User: The target is an actinomycete SbtR-like transcriptional regulator C-terminal domain-containing protein: MKDRGVRDVADAGDLRGLDDVAVGAAGARATAQQGDAWTALVDYLEETMRLQATNRGLRALMCPAGSDYSSVQACRAVVDPCLEQVVELAHRQGTLRPDITARDITYLQVALVGIMDATADAPDAYRRHLALFLDGARLHPAATPAS

The starting minibinder is: GRIKSLIEEAKELIEELKELAENDENIQDIADGLEAFVEAEEEEFPEDDVDEDTPEAKSASPGLAFAIRVLRTFIRKAKAANQ

Predicted starting complex, target first:
Amino acid sequence: MKDRGVRDVADAGDLRGLDDVAVGAAGARATAQQGDAWTALVDYLEETMRLQATNRGLRALMCPAGSDYSSVQACRAVVDPCLEQVVELAHRQGTLRPDITARDITYLQVALVGIMDATADAPDAYRRHLALFLDGARLHPAATPAS
Amino acid sequence: GRIKSLIEEAKELIEELKELAENDENIQDIADGLEAFVEAEEEEFPEDDVDEDTPEAKSASPGLAFAIRVLRTFIRKAKAANQ
């Protein structure tokens, strides 16, 4: 238990994980603007889920009960606009189902953390579910030949 | 106190970032998001005489410290992009 008057999961390591999530979201926005918003979205999701899978403190902070932490609120203030732009660009590029919103992506992350928590013996189990969601969410504006 | 100092520093960094990246809508949106967060924290702590031993004050410092670190990262990136 942490005794510094903050909830029992916030410390310096947890805050660095939040930094990585926020910087990653900004990077995803920049990549999406270069013309490949789908890849930007996928890379962002894979990295942010990997960070939470390997950092229990970060995962605990990002859960719904952690929404009262000021560090999580500050992180979302950066991440939410970035994710909204990535999703908007993916819609414009015709690579993401138009009914999938940034909020759906946020809810996906919550669900995948729930899978992580339920499958400690299979730490990669969430990846299959992420892939299934992405397969269902993706649009192919034209068949792109495999290189 | 410390909360007020963090808020003032964050506001200074927000203004610096907006000036450095005035033509970058992505950076402007990030700065606006952090500004909204900082203003919400300021509303929770409107006076300089905040008791920093309260749970509310102790829980606010990590968020303000996070905002400052992220602002400095984007300021560094914005300076590099302007070279």

Where do they meet?

Advisor: Binder helices 2 and 3 lie against two largely helical stretches of the target, around L18 to A30 and D68 to Q85. All structures and binding effects here are computed, not measured.

User: What does N26→E/F37→V/R69→I do to the binder?

Advisor: N26 hydrogen-bonds to target R29 and Q33, F37 rests against target S70, Q73 and A74, and R69 forms a salt bridge with target D19. The modelled interaction gets weaker. No reliable pose emerges, though losing both a ring and a charge pair plausibly hurts.

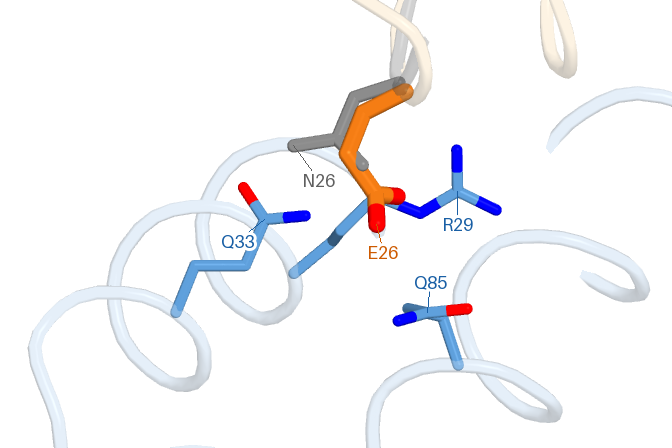
N26→E overlaid on the parent pose near target R29 and Q33, with old side chains gray, new ones orange and target residues blue. Each close-up shows one of several predicted models, with close polar atoms joined by dashes; the text goes by what most predictions agree on, which may be fewer bonds.

User: And T54→S/G63→E?

Advisor: Loop residue T54 has no stable contact, while the G63 backbone bonds to target S70. Computed binding goes down. The pose is uncertain, but glutamate may crowd a close approach that glycine allows.

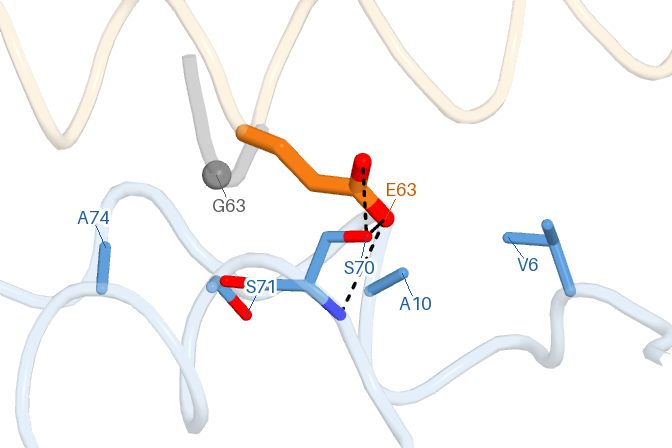
G63→E near target S70, S71 and A74.

User: What about N26→D/S59→I/P62→L?

Advisor: Besides N26's bonds, this involves S59's backbone bond to target S70 and P62's contact with target L15. The mutant is predicted to be deleterious, with no dependable structure to show why.

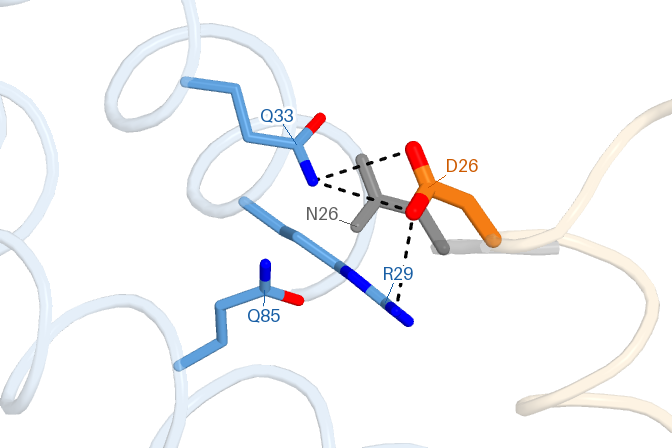
N26→D near target R29 and Q33.

User: N26→W/F66→Y/R69→I?

Advisor: N26 and R69 make their polar links, and F66 nestles among target L18, D19, A22, A74 and C75. The modelled interface deteriorates. Its geometry is unresolved, so the cause stays open.

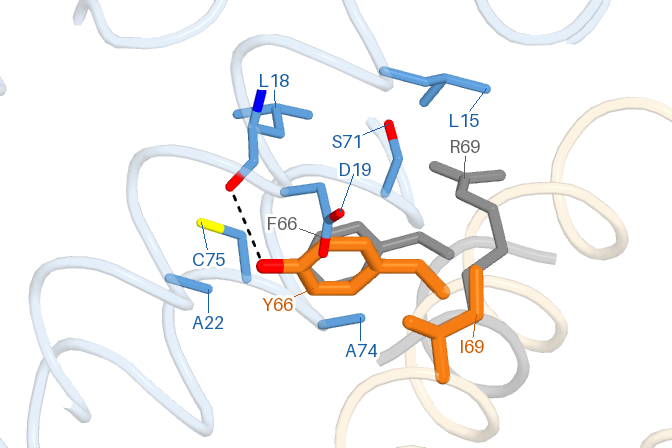
F66→Y/R69→I near target L18, D19 and C75.

User: How does N26→L/D53→E/P62→G fare?

Advisor: N26 meets target R29 and Q33, D53 has no steady partner, and P62 touches target L15. Computed binding goes up sharply, making this the parent sequence. L26 lies against target A26, R29 and A30, G62 grazes target S71, binder E41 gains a hydrogen bond to target S70, and S59 now bonds to that serine's backbone. Leucine probably suits the alanines and arginine's nonpolar stem, though its contribution isn't isolated.

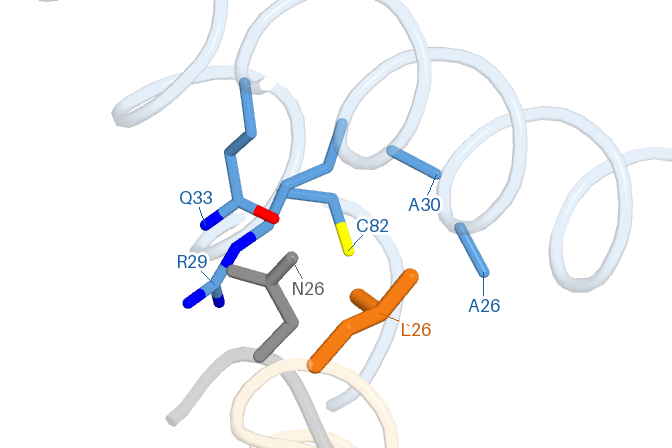
N26→L near target A26, R29 and A30.

User: Next, E25→Q/F37→P/F66→Y?

Advisor: E25 brushes target R29, F37 covers target S70, Q73 and A74, and F66 occupies its pocket by target L18. The modelled interaction gets much weaker. Y66 hydrogen-bonds to L18's backbone, but the pose shifts, P37 loses A74, and binder L26 leaves both target alanines. Proline likely distorts helix 2.

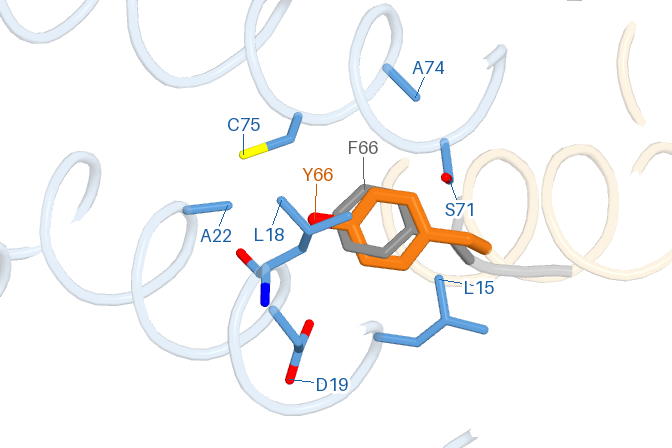
F66→Y near target L18, D19 and S71.

User: What happens with D29→E/K58→Q/T73→I?

Advisor: Binder D29 pairs with target R29, K58 has no lasting contact, and T73 skims target V23. This is predicted to be beneficial and becomes the parent sequence. E29 trades the salt bridge for contact with target P81, I73 settles against V23, and binder L26 moves from the alanines to target C82. Better nonpolar contact may explain the gain.

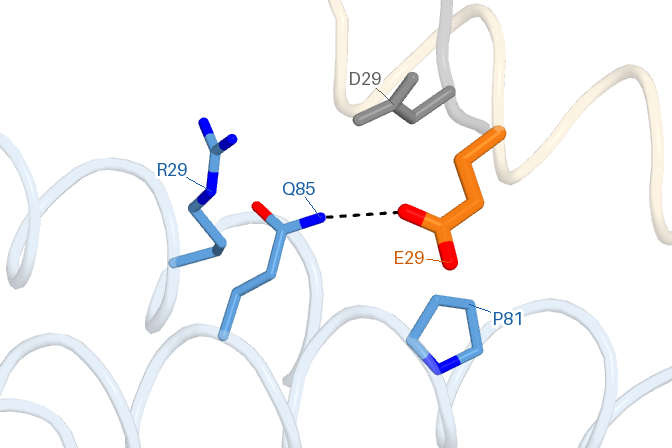
D29→E near target R29, P81 and Q85.

User: L34→F/F66→Y/R69→K?

Advisor: L34 touches target A74, A77 and V78, F66 fills its pocket, and R69 pairs with target D19. The mutant is expected to be a much weaker binder. It cannot be placed reliably; the larger side chains at 34 and 66 may not fit.

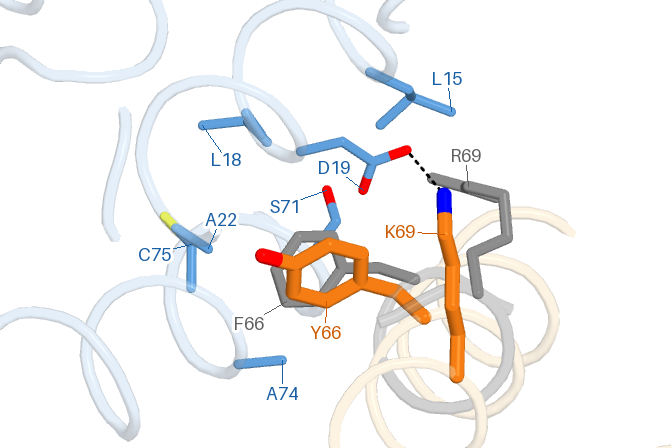
F66→Y/R69→K near target L18, D19 and A22.

User: And F37→I/F66→Y?

Advisor: Both phenylalanines touch target A74, from different binder helices. Computed binding goes down steeply. I37 no longer reaches target S70, and binder S59 loses its bond there. Y66 again bonds to target L18's backbone, which apparently cannot offset the cost of the pair.

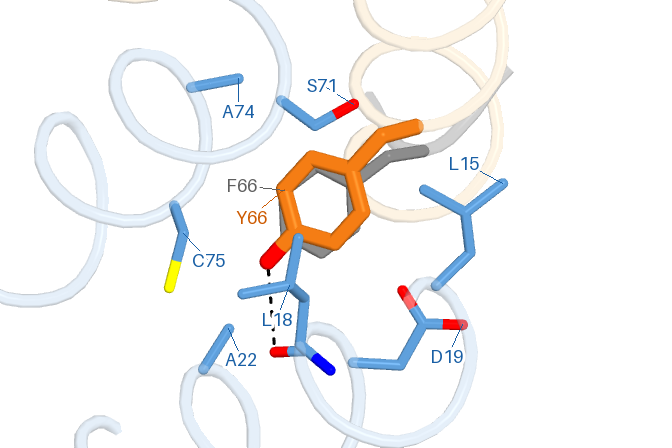
F66→Y near target L18, A74 and C75.

User: What about P55→A/F74→V?

Advisor: P55 makes no consistent contact, whereas F74 spans target A26 and V78. The modelled interface deteriorates greatly. The arrangement is uncertain, but valine may be too short to bridge the two target helices.

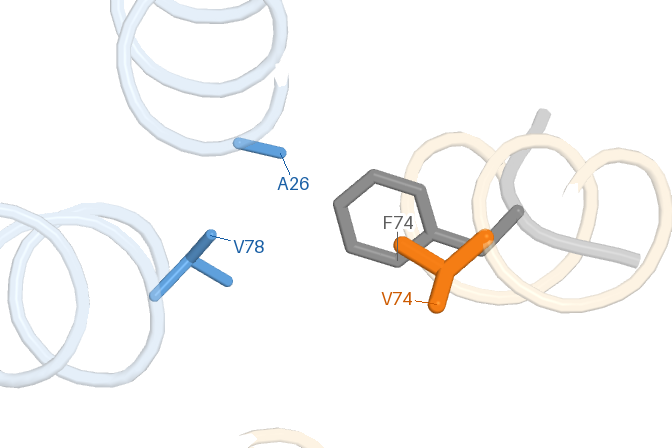
F74→V near target A26 and V78.

User: E29→L/A60→G/R69→M?

Advisor: E29 touches target P81, A60 grazes target S70, and R69 pairs with target D19. This is predicted to be strongly deleterious, and no trustworthy pose results. Methionine cannot keep the salt bridge, and glycine may loosen helix 3.

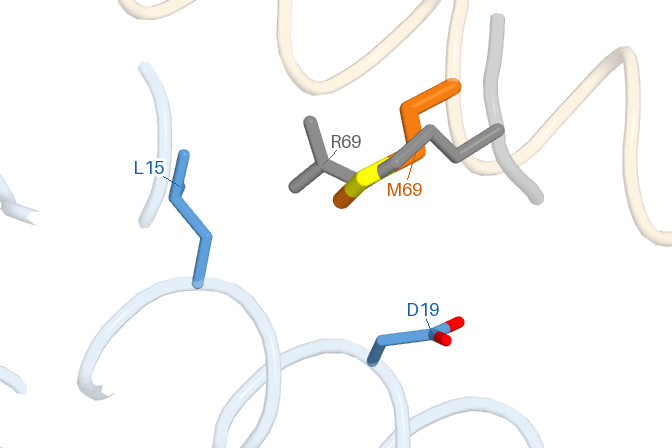
R69→M near target L15 and D19.

User: How about E29→A/F66→M?

Advisor: E29 lies by target P81, and F66 sits between target L18 and C75. The modelled interaction gets far weaker. With no settled pose, one guess is that flexible methionine fills the pocket less well than a ring.

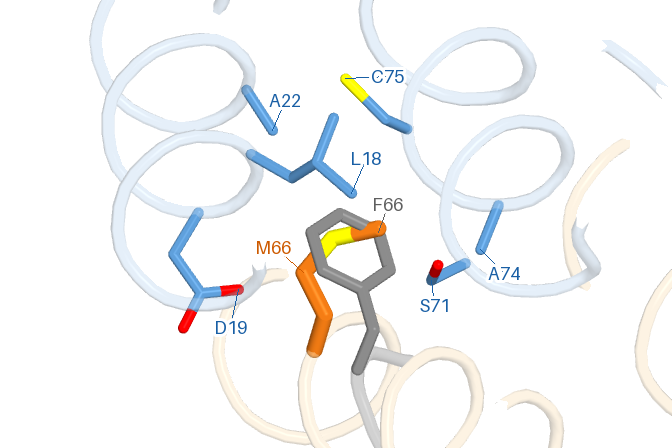
F66→M near target L18, A22 and C75.

User: Q58→Y/F74→S?

Advisor: Q58 has no regular partner, and F74 contacts target A26 and V78. Computed binding goes down a long way. The placement is unclear, but small, polar serine would probably leave that nonpolar patch uncovered.

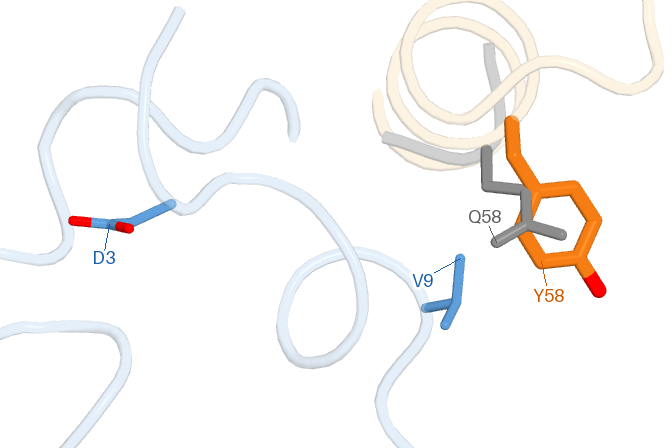
Q58→Y near target D3 and V9.

User: What does D51→A/S59→F/F66→I do?

Advisor: D51 has no stable contact, S59 bonds to target S70's backbone, and F66 holds its pocket. A much weaker binder is expected. F59 reaches target L15 and Y69 but gives up the bond, while I66 keeps only target L18 and D19. Losing the reach to target A74 and C75 likely matters.

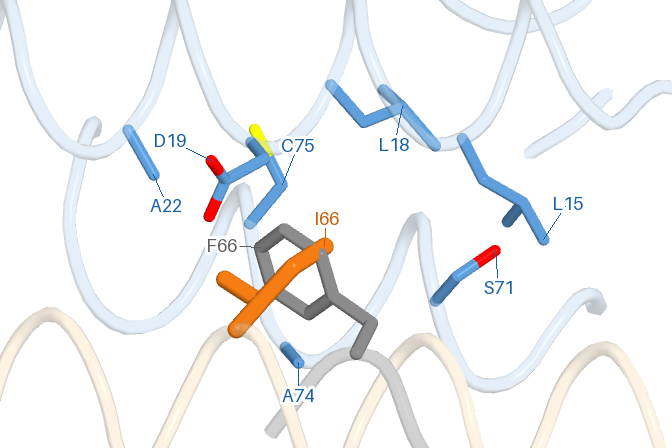
F66→I near target L18, D19, A74 and C75.

User: And L34→I/F37→M/S59→K?

Advisor: L34 and F37 line the target helix around A74, and S59 bonds to target S70. The modelled interface deteriorates severely. No credible pose is available to separate the three effects.

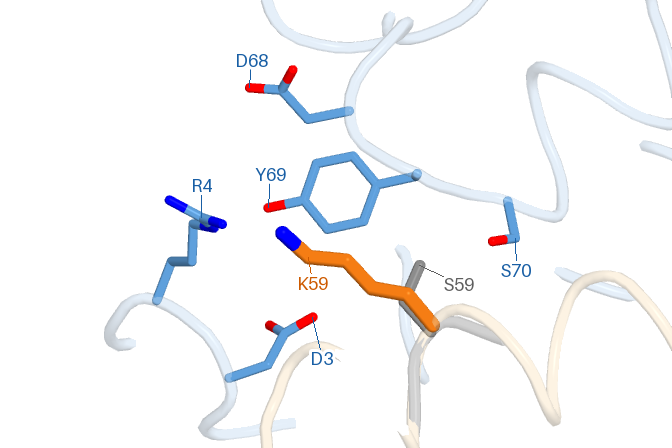
S59→K overlaid on the parent pose near target D68, Y69 and S70.

User: F37→L/E41→P/F74→M?

Advisor: F37 and E41 both engage target S70, and F74 spans target A26 and V78. The modelled interaction gets much weaker. L37 keeps only target Q73 and A74, while P41 and M74 make no steady contact. Those losses, and proline within a helix, are plausible causes.

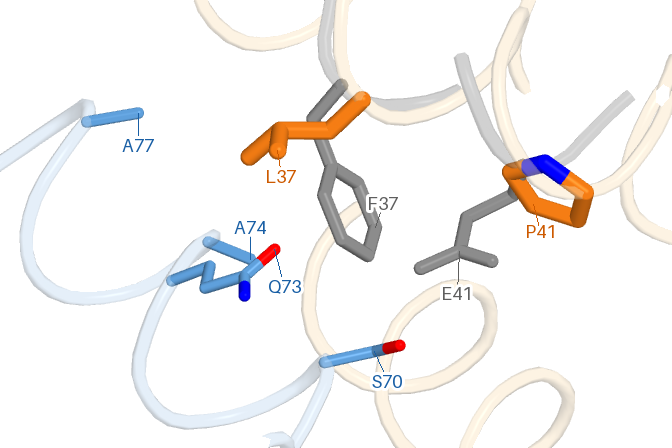
F37→L/E41→P near target S70, Q73 and A74.

User: What about G1→S/E29→I?

Advisor: G1 has no lasting contact, and E29 touches target P81. The mutant is expected to be a stronger binder and becomes the parent sequence. I29 stays against P81, binder E25 gains a salt bridge with target R29, and binder L26 returns to target A26 and A30. Since S1 gains no contact, isoleucine's nonpolar fit against proline is the likelier cause.

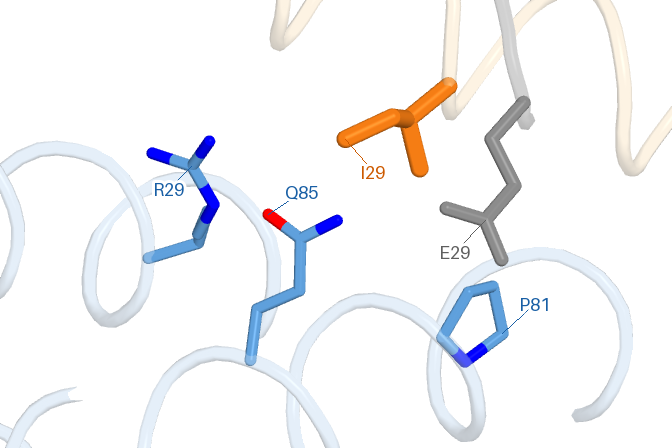
E29→I near target R29, P81 and Q85.

User: I29→V/L34→F/S59→G?

Advisor: I29 touches target P81, L34 touches target V78, and S59 bonds to target S70. Computed binding goes down heavily. The pose is unreliable, though glycine necessarily lacks serine's hydroxyl and F34 may be too bulky.

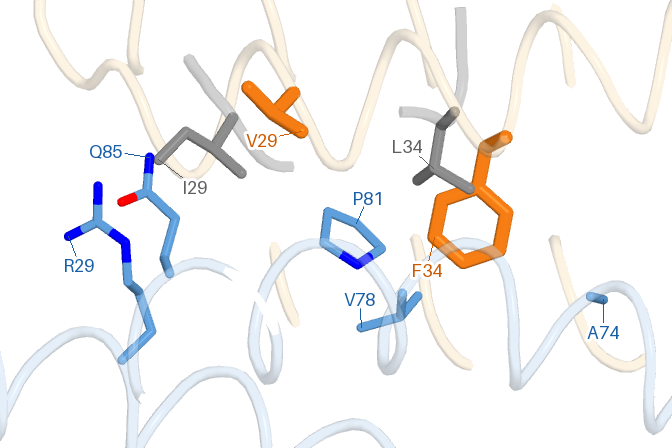
L34→F/I29→V near target V78 and P81.

User: Which design comes out best, and what does this target want?

Advisor: The G1→S/E29→I mutant, which also carries N26→L/D53→E/P62→G and the earlier K58→Q/T73→I, has a confidently modelled interface and far stronger predicted binding than the start: SRIKSLIEEAKELIEELKELAENDELIQIIADGLEAFVEAEEEEFPEDDVDEETPEAQSASGGLAFAIRVLRIFIRKAKAANQ

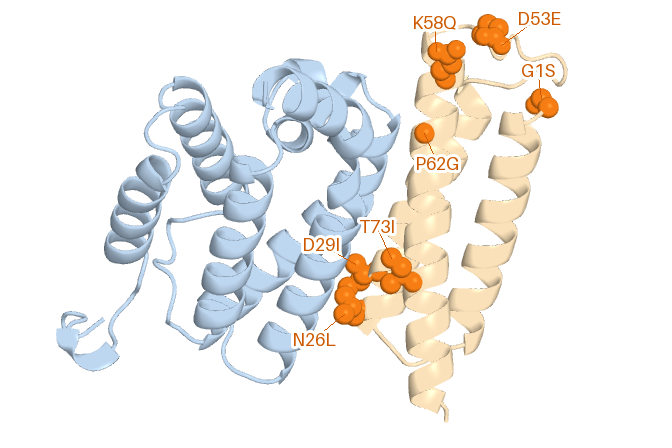
The final complex, with the target pale blue, the binder pale orange and side chains that differ from the start as orange spheres.

The predictions favor a nonpolar centre. On binder helix 2, that means L26 against target A26, R29 and A30, I29 against target P81, I30 and L34 on target V78, and F37 over target S70, Q73 and A74. On helix 3, F66 fits between target L18 and C75, I73 meets target V23, and F74 covers target V23 and A26. Polar links surround them: binder E25 to target R29, R69 to target D19, and E41 and S59 to target S70.

They disfavor replacing the binder's three interface phenylalanines, even with tyrosine at 66, changing L34, S59 or R69, and putting proline in helix 2. Every mutant combines substitutions, so these single-position preferences remain inferences.